# Swapping residues on a minibinder against a viral dATP/dGTP diphosphohydrolase domain

The binder covers a mostly helical surface, mixing hydrophobic and charged side chains, on a viral dATP/dGTP diphosphohydrolase N-terminal domain-containing protein.

Target: MITVDDLAAAMREAYGLHVGEPVKPWAQADKDKQEAWRVCVRAALEAMRTPSDSAGRAVNVLTGKPLNDPQGAVLAHFVLRETIDAILEEG

Starting 84-residue binder: SLANLSPNELLTIFIIKKSLEENPEEFVKIFKDSAKKYPKEERKKLYKLMIEALENLIEETDDPEVKETYKELKKKFEELKKEN

In silico complex, binder last:
Amino acid sequence: MITVDDLAAAMREAYGLHVGEPVKPWAQADKDKQEAWRVCVRAALEAMRTPSDSAGRAVNVLTGKPLNDPQGAVLAHFVLRETIDAILEEG
Amino acid sequence: SLANLSPNELLTIFIIKKSLEENPEEFVKIFKDSAKKYPKEERKKLYKLMIEALENLIEETDDPEVKETYKELKKKFEELKKEN
């Protein structure tokens, strides 16, 4: 399972690229800033737990179905919520 | 195609694919345990949808090691669907 730290490291790297400032490796980052990035990741994951048309469309692409197929939303709601809960429980 | 997907859609695909590839046994356990919360007919639908997703992933994947992982997962979900 991908972890909160994996996502936080990726988010921090993307932010550094956006502002034009290189970032140190995740393990060398300031501990207070590491926690701030984890908080942001947890908030994003919590927001994604709510069913959305975007998640349904993503799953339809994954399953080779038309973008608006209602079965994508069913699978997405089940899989994404359970996966996010597992990620949040580990970190 | 992936080029027309929003950042949220791409993140959703990334999370699902990485969970299947990096921790296939944990993914199966979570799926199975969570599916038990649903009526039998709904569980069968969830397994069917997951099997269909894996069929598409097998077809689209070029990496032989990843393709074999998806085939093993598909077989596992087919067994779960039959048991339940």
């Amino acid at each position: 399972m991908i972890t909160v730290d994996d996502l936080a490291a990726a988010m921090r790297e993307a932010y550094g690229l956006h502002v034009g400032e290189p970032v140190k490796p995740w393990a060398q980052a300031d501990k207070d800033k590491q926690e701030a990035w984890r908080v942001c990741v947890r908030a994003a994951l919590e927001a994604m737990r709510t069913p959305s048309d975007s998640a349904g469309r993503a799953v339809n692409v994954l399953t080779g179905k038309p973008l608006n197929d209602p079965q994508g939303a069913v699978l997405a709601h089940f899989v994404l919520r359970e996966t996010i809960d597992a990620i949040l429980e580990e970190g | 195609s992936l080029a027309n997907l929003s950042p949220n859609e791409l993140l959703t695909i990334f999370i699902i694919k990485k969970s299947l590839e990096e921790n296939p046994e944990e993914f199966v356990k979570i799926f199975k345990d969570s599916a038990k919360k649903y009526p039998k007919e709904e569980r069968k639908k969830l397994y069917k949808l997951m099997i269909e997703a894996l069929e598409n992933l097998i077809e689209e994947t070029d990496d032989p090691e990843v393709k074999e992982t998806y085939k093993e997962l598909k077989k596992k979900f087919e067994e779960l669907k039959k048991e339940n």

All structures and binding effects here are computed, not measured. Each mutant is built on and compared with the reference, the best design so far. Residues belong to the binder unless marked as the target's.

## E9→Y/F31→I/E52→N

Problem: E9 and E52 form salt bridges with target R57 and K65; F31 contacts target L75, F78 and V79. Is this mutant affinity-enhancing, affinity-reducing or affinity-neutral?

Solution: Predicted affinity-reducing. No reliable pose emerges, but lost charge pairing and aromatic packing are plausible causes.

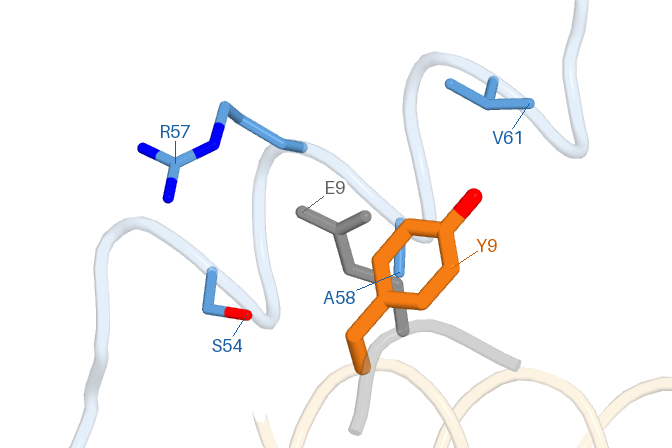
E9→Y beside target S54, R57 and A58, with the old side chain gray, the new orange and target residues blue. In every panel, a dashed line is a polar contact in that particular model; the text goes by what most predictions agree on, which may be fewer bonds.

## T12→I/P24→M/L49→E

Problem: T12 touches target A58 and L80, P24 has no steady partner, and L49 meets target Q71, V74 and L75. True or false: these swaps boost affinity.

Solution: False; predicted affinity falls. The pose is uncertain, though glutamate probably suits L49's largely hydrophobic site poorly.

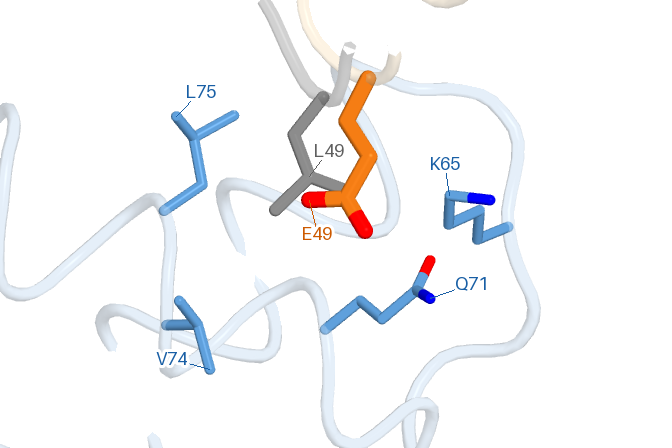
L49→E overlaid on the reference pose, near target Q71, V74 and L75.

## S6→A/E26→D/E52→D

Problem: S6 has no steady contact, E26 touches target M1, and E52 pairs with target K65. Do these swaps strengthen binding?

Solution: No, modelled binding stays about the same. D26 hydrogen-bonds to target M1's backbone, while D52 loses the salt bridge, which may be dispensable.

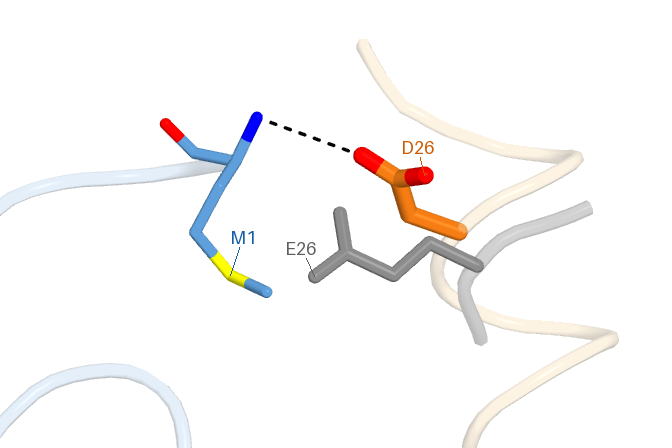
E26→D beside target M1.

## E26→K/L46→W/L49→T

Problem: E26 touches target M1, L46 target F78, and L49 target Q71, V74 and L75. Does this mutant bind more tightly or more loosely?

Solution: More loosely, by prediction. Its placement is unresolved; replacing both leucines may spoil the hydrophobic fit.

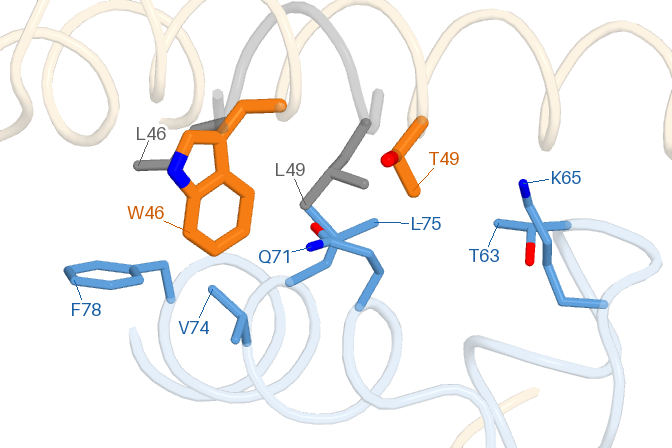
L46→W/L49→T near target V74, L75 and F78.

## E9→R/L11→F

Problem: E9 pairs with target R57, and L11 rests on target M48. Categorise the effect on affinity.

Solution: Predicted affinity-reducing, with no dependable pose. Arginine could repel target R57, and phenylalanine could be too bulky.

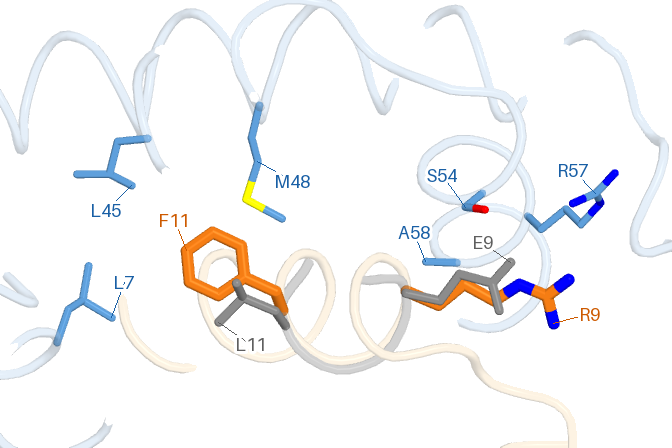
E9→R/L11→F near target M48 and R57.

## N8→F/E60→R/E68→K

Problem: N8 grazes target S54; E60 and E68 lack steady contacts. True or false: these swaps raise affinity.

Solution: True, predicted affinity rises, and this becomes the reference. F8 meets target M48, plausibly burying hydrophobic surface. R60 hydrogen-bonds to target V61's backbone and touches target T63 and G64, while K68 stays unengaged. No swap's contribution is isolated.

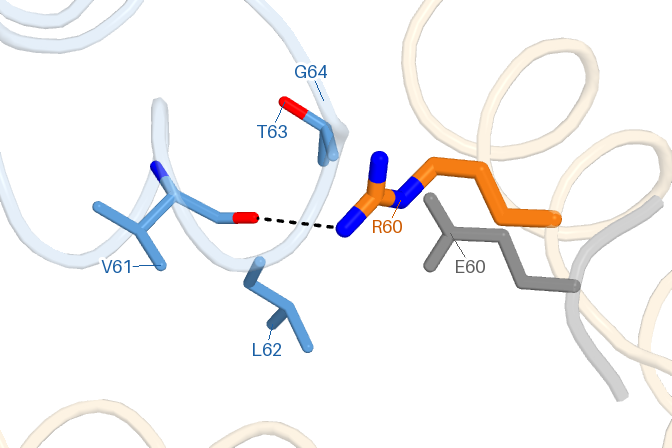
E60→R beside target V61, T63 and G64.

## N23→H/E52→D/R60→N

Problem: N23 hydrogen-bonds to the backbone of target M1 and I2, and R60 to that of target V61; E52 is now unpaired. Do these swaps strengthen binding?

Solution: No, predicted binding holds level. H23 keeps the bond to target M1, and N60 only brushes target G64, suggesting R60's contacts are not essential.

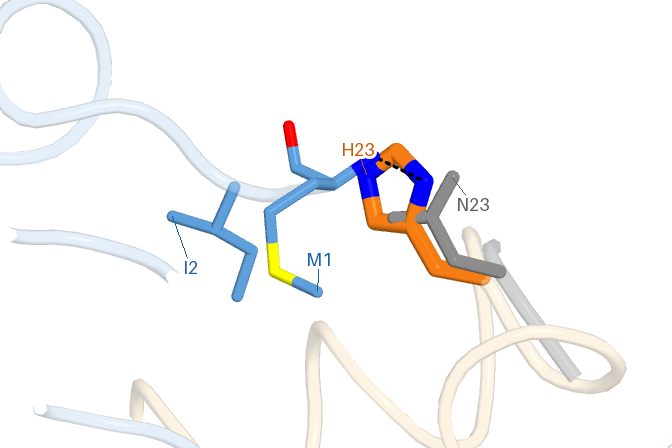
N23→H beside target M1 and I2.

## K37→G/L46→E/A53→K

Problem: L46 contacts target F78; K37 skims target E82, and A53 target T63 and L75. Would you expect tighter or looser binding?

Solution: Far looser, by prediction. No pose is trustworthy, but new charges beside hydrophobic residues are probably costly, and glycine may weaken helix 2.

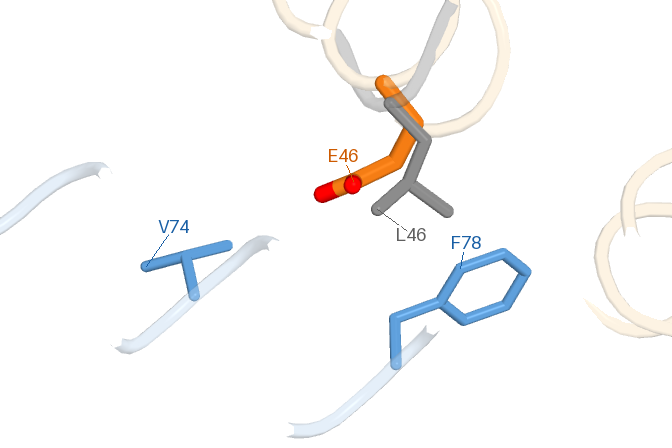
L46→E overlaid on the reference pose, near target V74 and F78.

## L10→F/N23→H

Problem: L10 has no steady partner; N23 bonds to the backbone of target M1 and I2. Categorise the effect on affinity.

Solution: Predicted affinity-enhancing; both swaps carry forward. F10 reaches target A10, M11 and A14, and H23 bonds to target M1. The added hydrophobic coverage is a likely reason, since H23 also appears in a neutral mutant, though neither swap is tested alone.

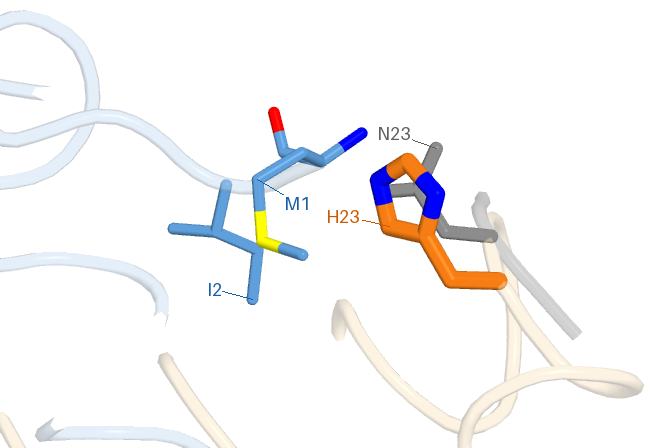
N23→H beside target M1 and I2.

## L11→F/S34→F/M50→F

Problem: L11 contacts target L7, M11 and M48, S34 meets target F78, and M50 grazes target L75. True or false: these swaps boost affinity.

Solution: False; predicted affinity drops sharply. The binding geometry is uncertain, but the rings may overcrowd occupied sites.

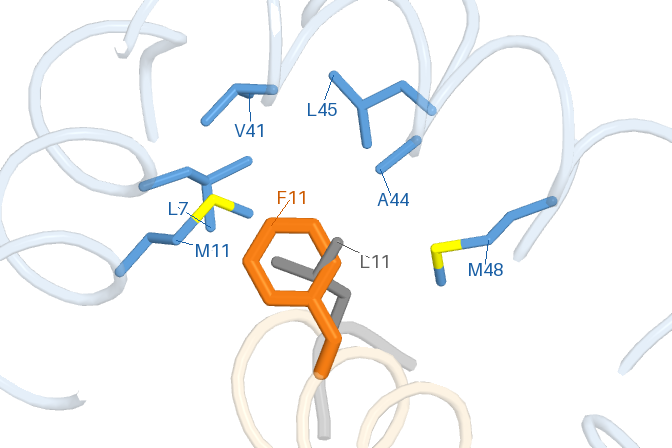
L11→F among target L7, M11 and M48.

## F10→M/F27→V

Problem: F10 covers target A10, M11 and A14; F27 touches target V79. Do these swaps strengthen binding?

Solution: No, modelled binding weakens. Neither replacement holds a steady contact, suggesting that the rings supply useful reach and shape.

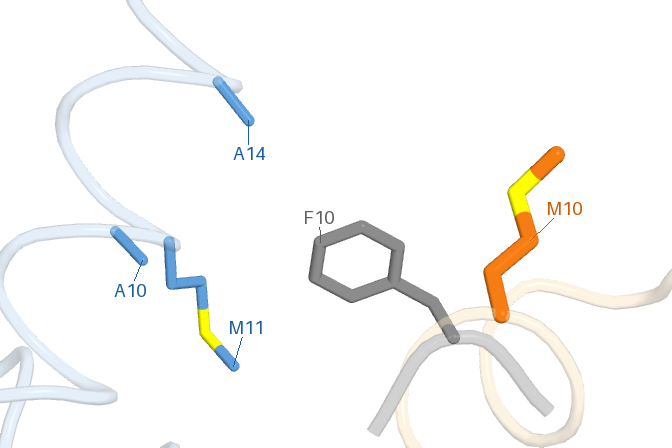
F10→M near target A10, M11 and A14.

## E9→D/S19→A/I30→L

Problem: E9 pairs with target R57; S19 brushes target I2 and T83, and I30 target V79, E82 and T83. Does this mutant bind more tightly or more loosely?

Solution: More loosely, as computed. D9 trades the salt bridge for a hydrogen bond to target S54, A19 grazes target I2, and L30 meets target E82 and T83. F10 also loses its contacts; either loss could matter.

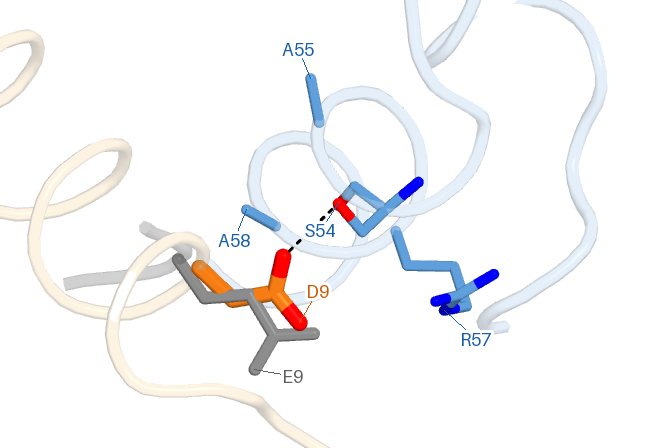
E9→D beside target S54 and R57.

## K18→N/S34→G/E59→K

Problem: K18 touches target I2 and D6, S34 touches target F78, and E59 has no steady contact. Categorise the effect on affinity.

Solution: Predicted affinity-enhancing, giving a new reference. N18 retains target I2, G34 makes only glancing contact, and K59 nothing steady. F14 gains target I2 and I16 gains target V79, but F8 and F10 lose some packing, so the contacts offer no clear explanation.

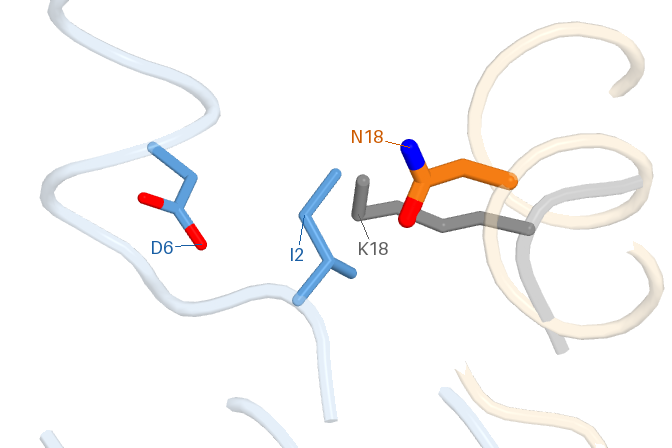
K18→N near target I2 and D6.

## K17→H/E26→A/L46→W

Problem: K17 rests on target L62, E26 bonds to target M1's backbone, and L46 meets target F78. True or false: these swaps raise affinity.

Solution: False; predicted affinity falls steeply. W46 contacts target V74 and F78, but H17 and A26 scarcely reach their partners. Those losses, or tryptophan's bulk, may be responsible.

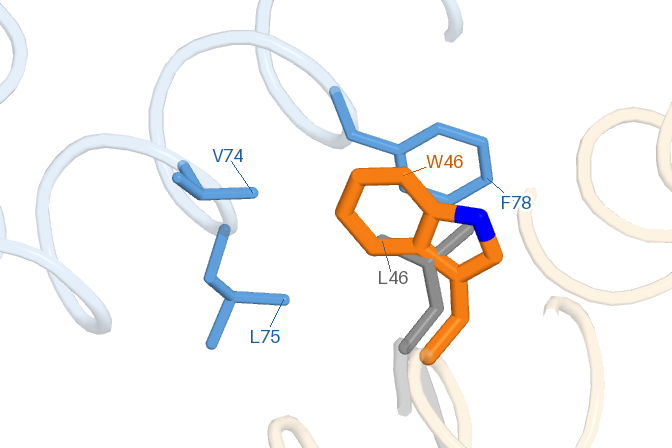
L46→W beside target V74, L75 and F78.

## I30→L/K45→F

Problem: I30 now contacts target M1, E82 and A86; K45 lacks a steady partner. Do these swaps strengthen binding?

Solution: Yes, modelled binding strengthens, and both are kept. L30 retains target M1 and A86, F45 reaches target Q71, and F10 settles against target M11 and A14. Broader packing may explain the gain; L30 also appears in a losing mutant, so its own value is unclear.

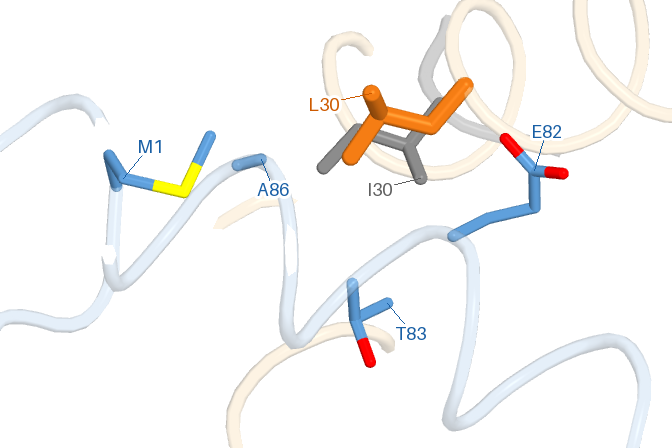
I30→L near target M1, E82 and A86.

## I15→R/F27→L/L46→M

Problem: I15 touches target L7, F27 target V79 and T83, and L46 target F78. Would you expect tighter or looser binding?

Solution: Much looser binding is predicted, with no settled pose. Burying arginine in a hydrophobic site is a plausible cause, perhaps compounded by altered packing at the other positions.

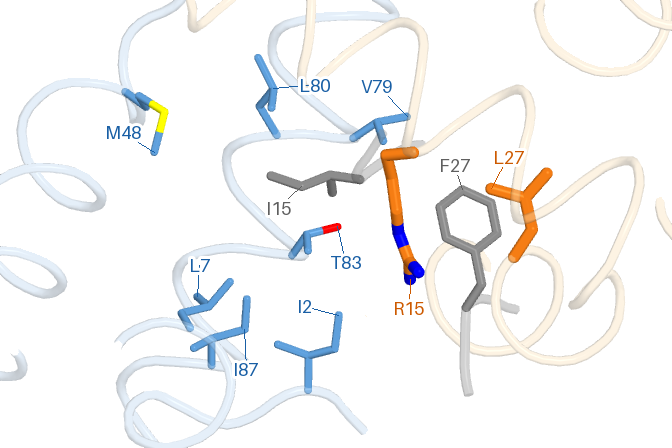
I15→R/F27→L near target L7, V79 and T83.

## F14→Y/E52→D/E79→K

Problem: F14 contacts target I2, L7 and A10, E52 skims target Q71, and E79 has no steady contact. Categorise the effect on affinity.

Solution: Predicted affinity-enhancing; the swaps are kept. Y14 holds target L7 and A10 while I15 picks up target I2. D52 and K79 lack steady partners. These small shifts do not explain the gain.

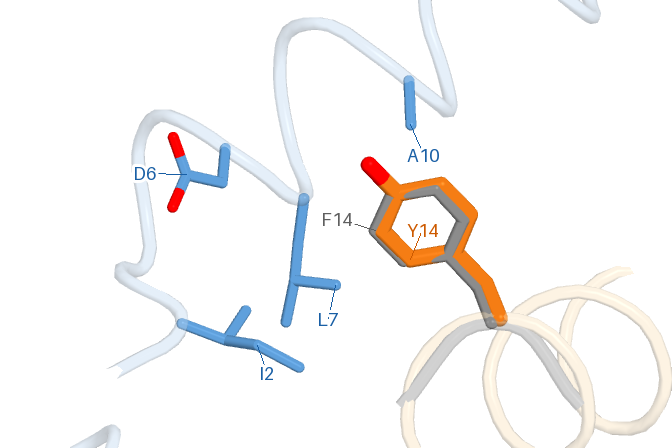
F14→Y near target I2, L7 and A10.

## What this target wants from a binder

The best design carries N8→F/L10→F/F14→Y/K18→N/N23→H/I30→L/S34→G/K45→F/E52→D/E59→K/E60→R/E68→K/E79→K and is predicted to bind far better than the start, with a confidently modelled interface.

Final binder: SLANLSPFEFLTIYIIKNSLEEHPEEFVKLFKDGAKKYPKEERKFLYKLMIDALENLIKRTDDPEVKKTYKELKKKFEKLKKEN

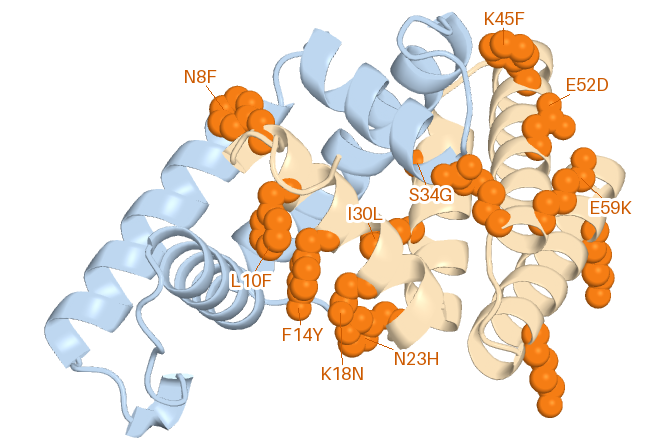
The final complex, with the target pale blue, the binder pale orange and changed side chains as orange spheres.

The predictions favor broad hydrophobic coverage, although every mutant combines swaps, so individual preferences are inferred. On helix 1, they favor aromatic rings at 8, 10 and 14, facing the patch around target L7, A10, M11 and M48, with aliphatic L11 and I15 alongside. On helices 2 and 3, phenylalanines at 27 and 31 and leucines at 46 and 49 cover target V74, L75, F78 and V79, with F45 extending to target Q71.

Polar side chains suit the target's loops: H23 and E26 hydrogen-bond to target M1's backbone, and R60 to that of target V61 and L62, though these positions tolerate some alternatives. Glutamate is favored at 9, even though its salt bridge is absent from the final model.

The predictions argue against charges at 15, 46, 49 and 53, bulky rings at 11 and 46, and smaller side chains at 27.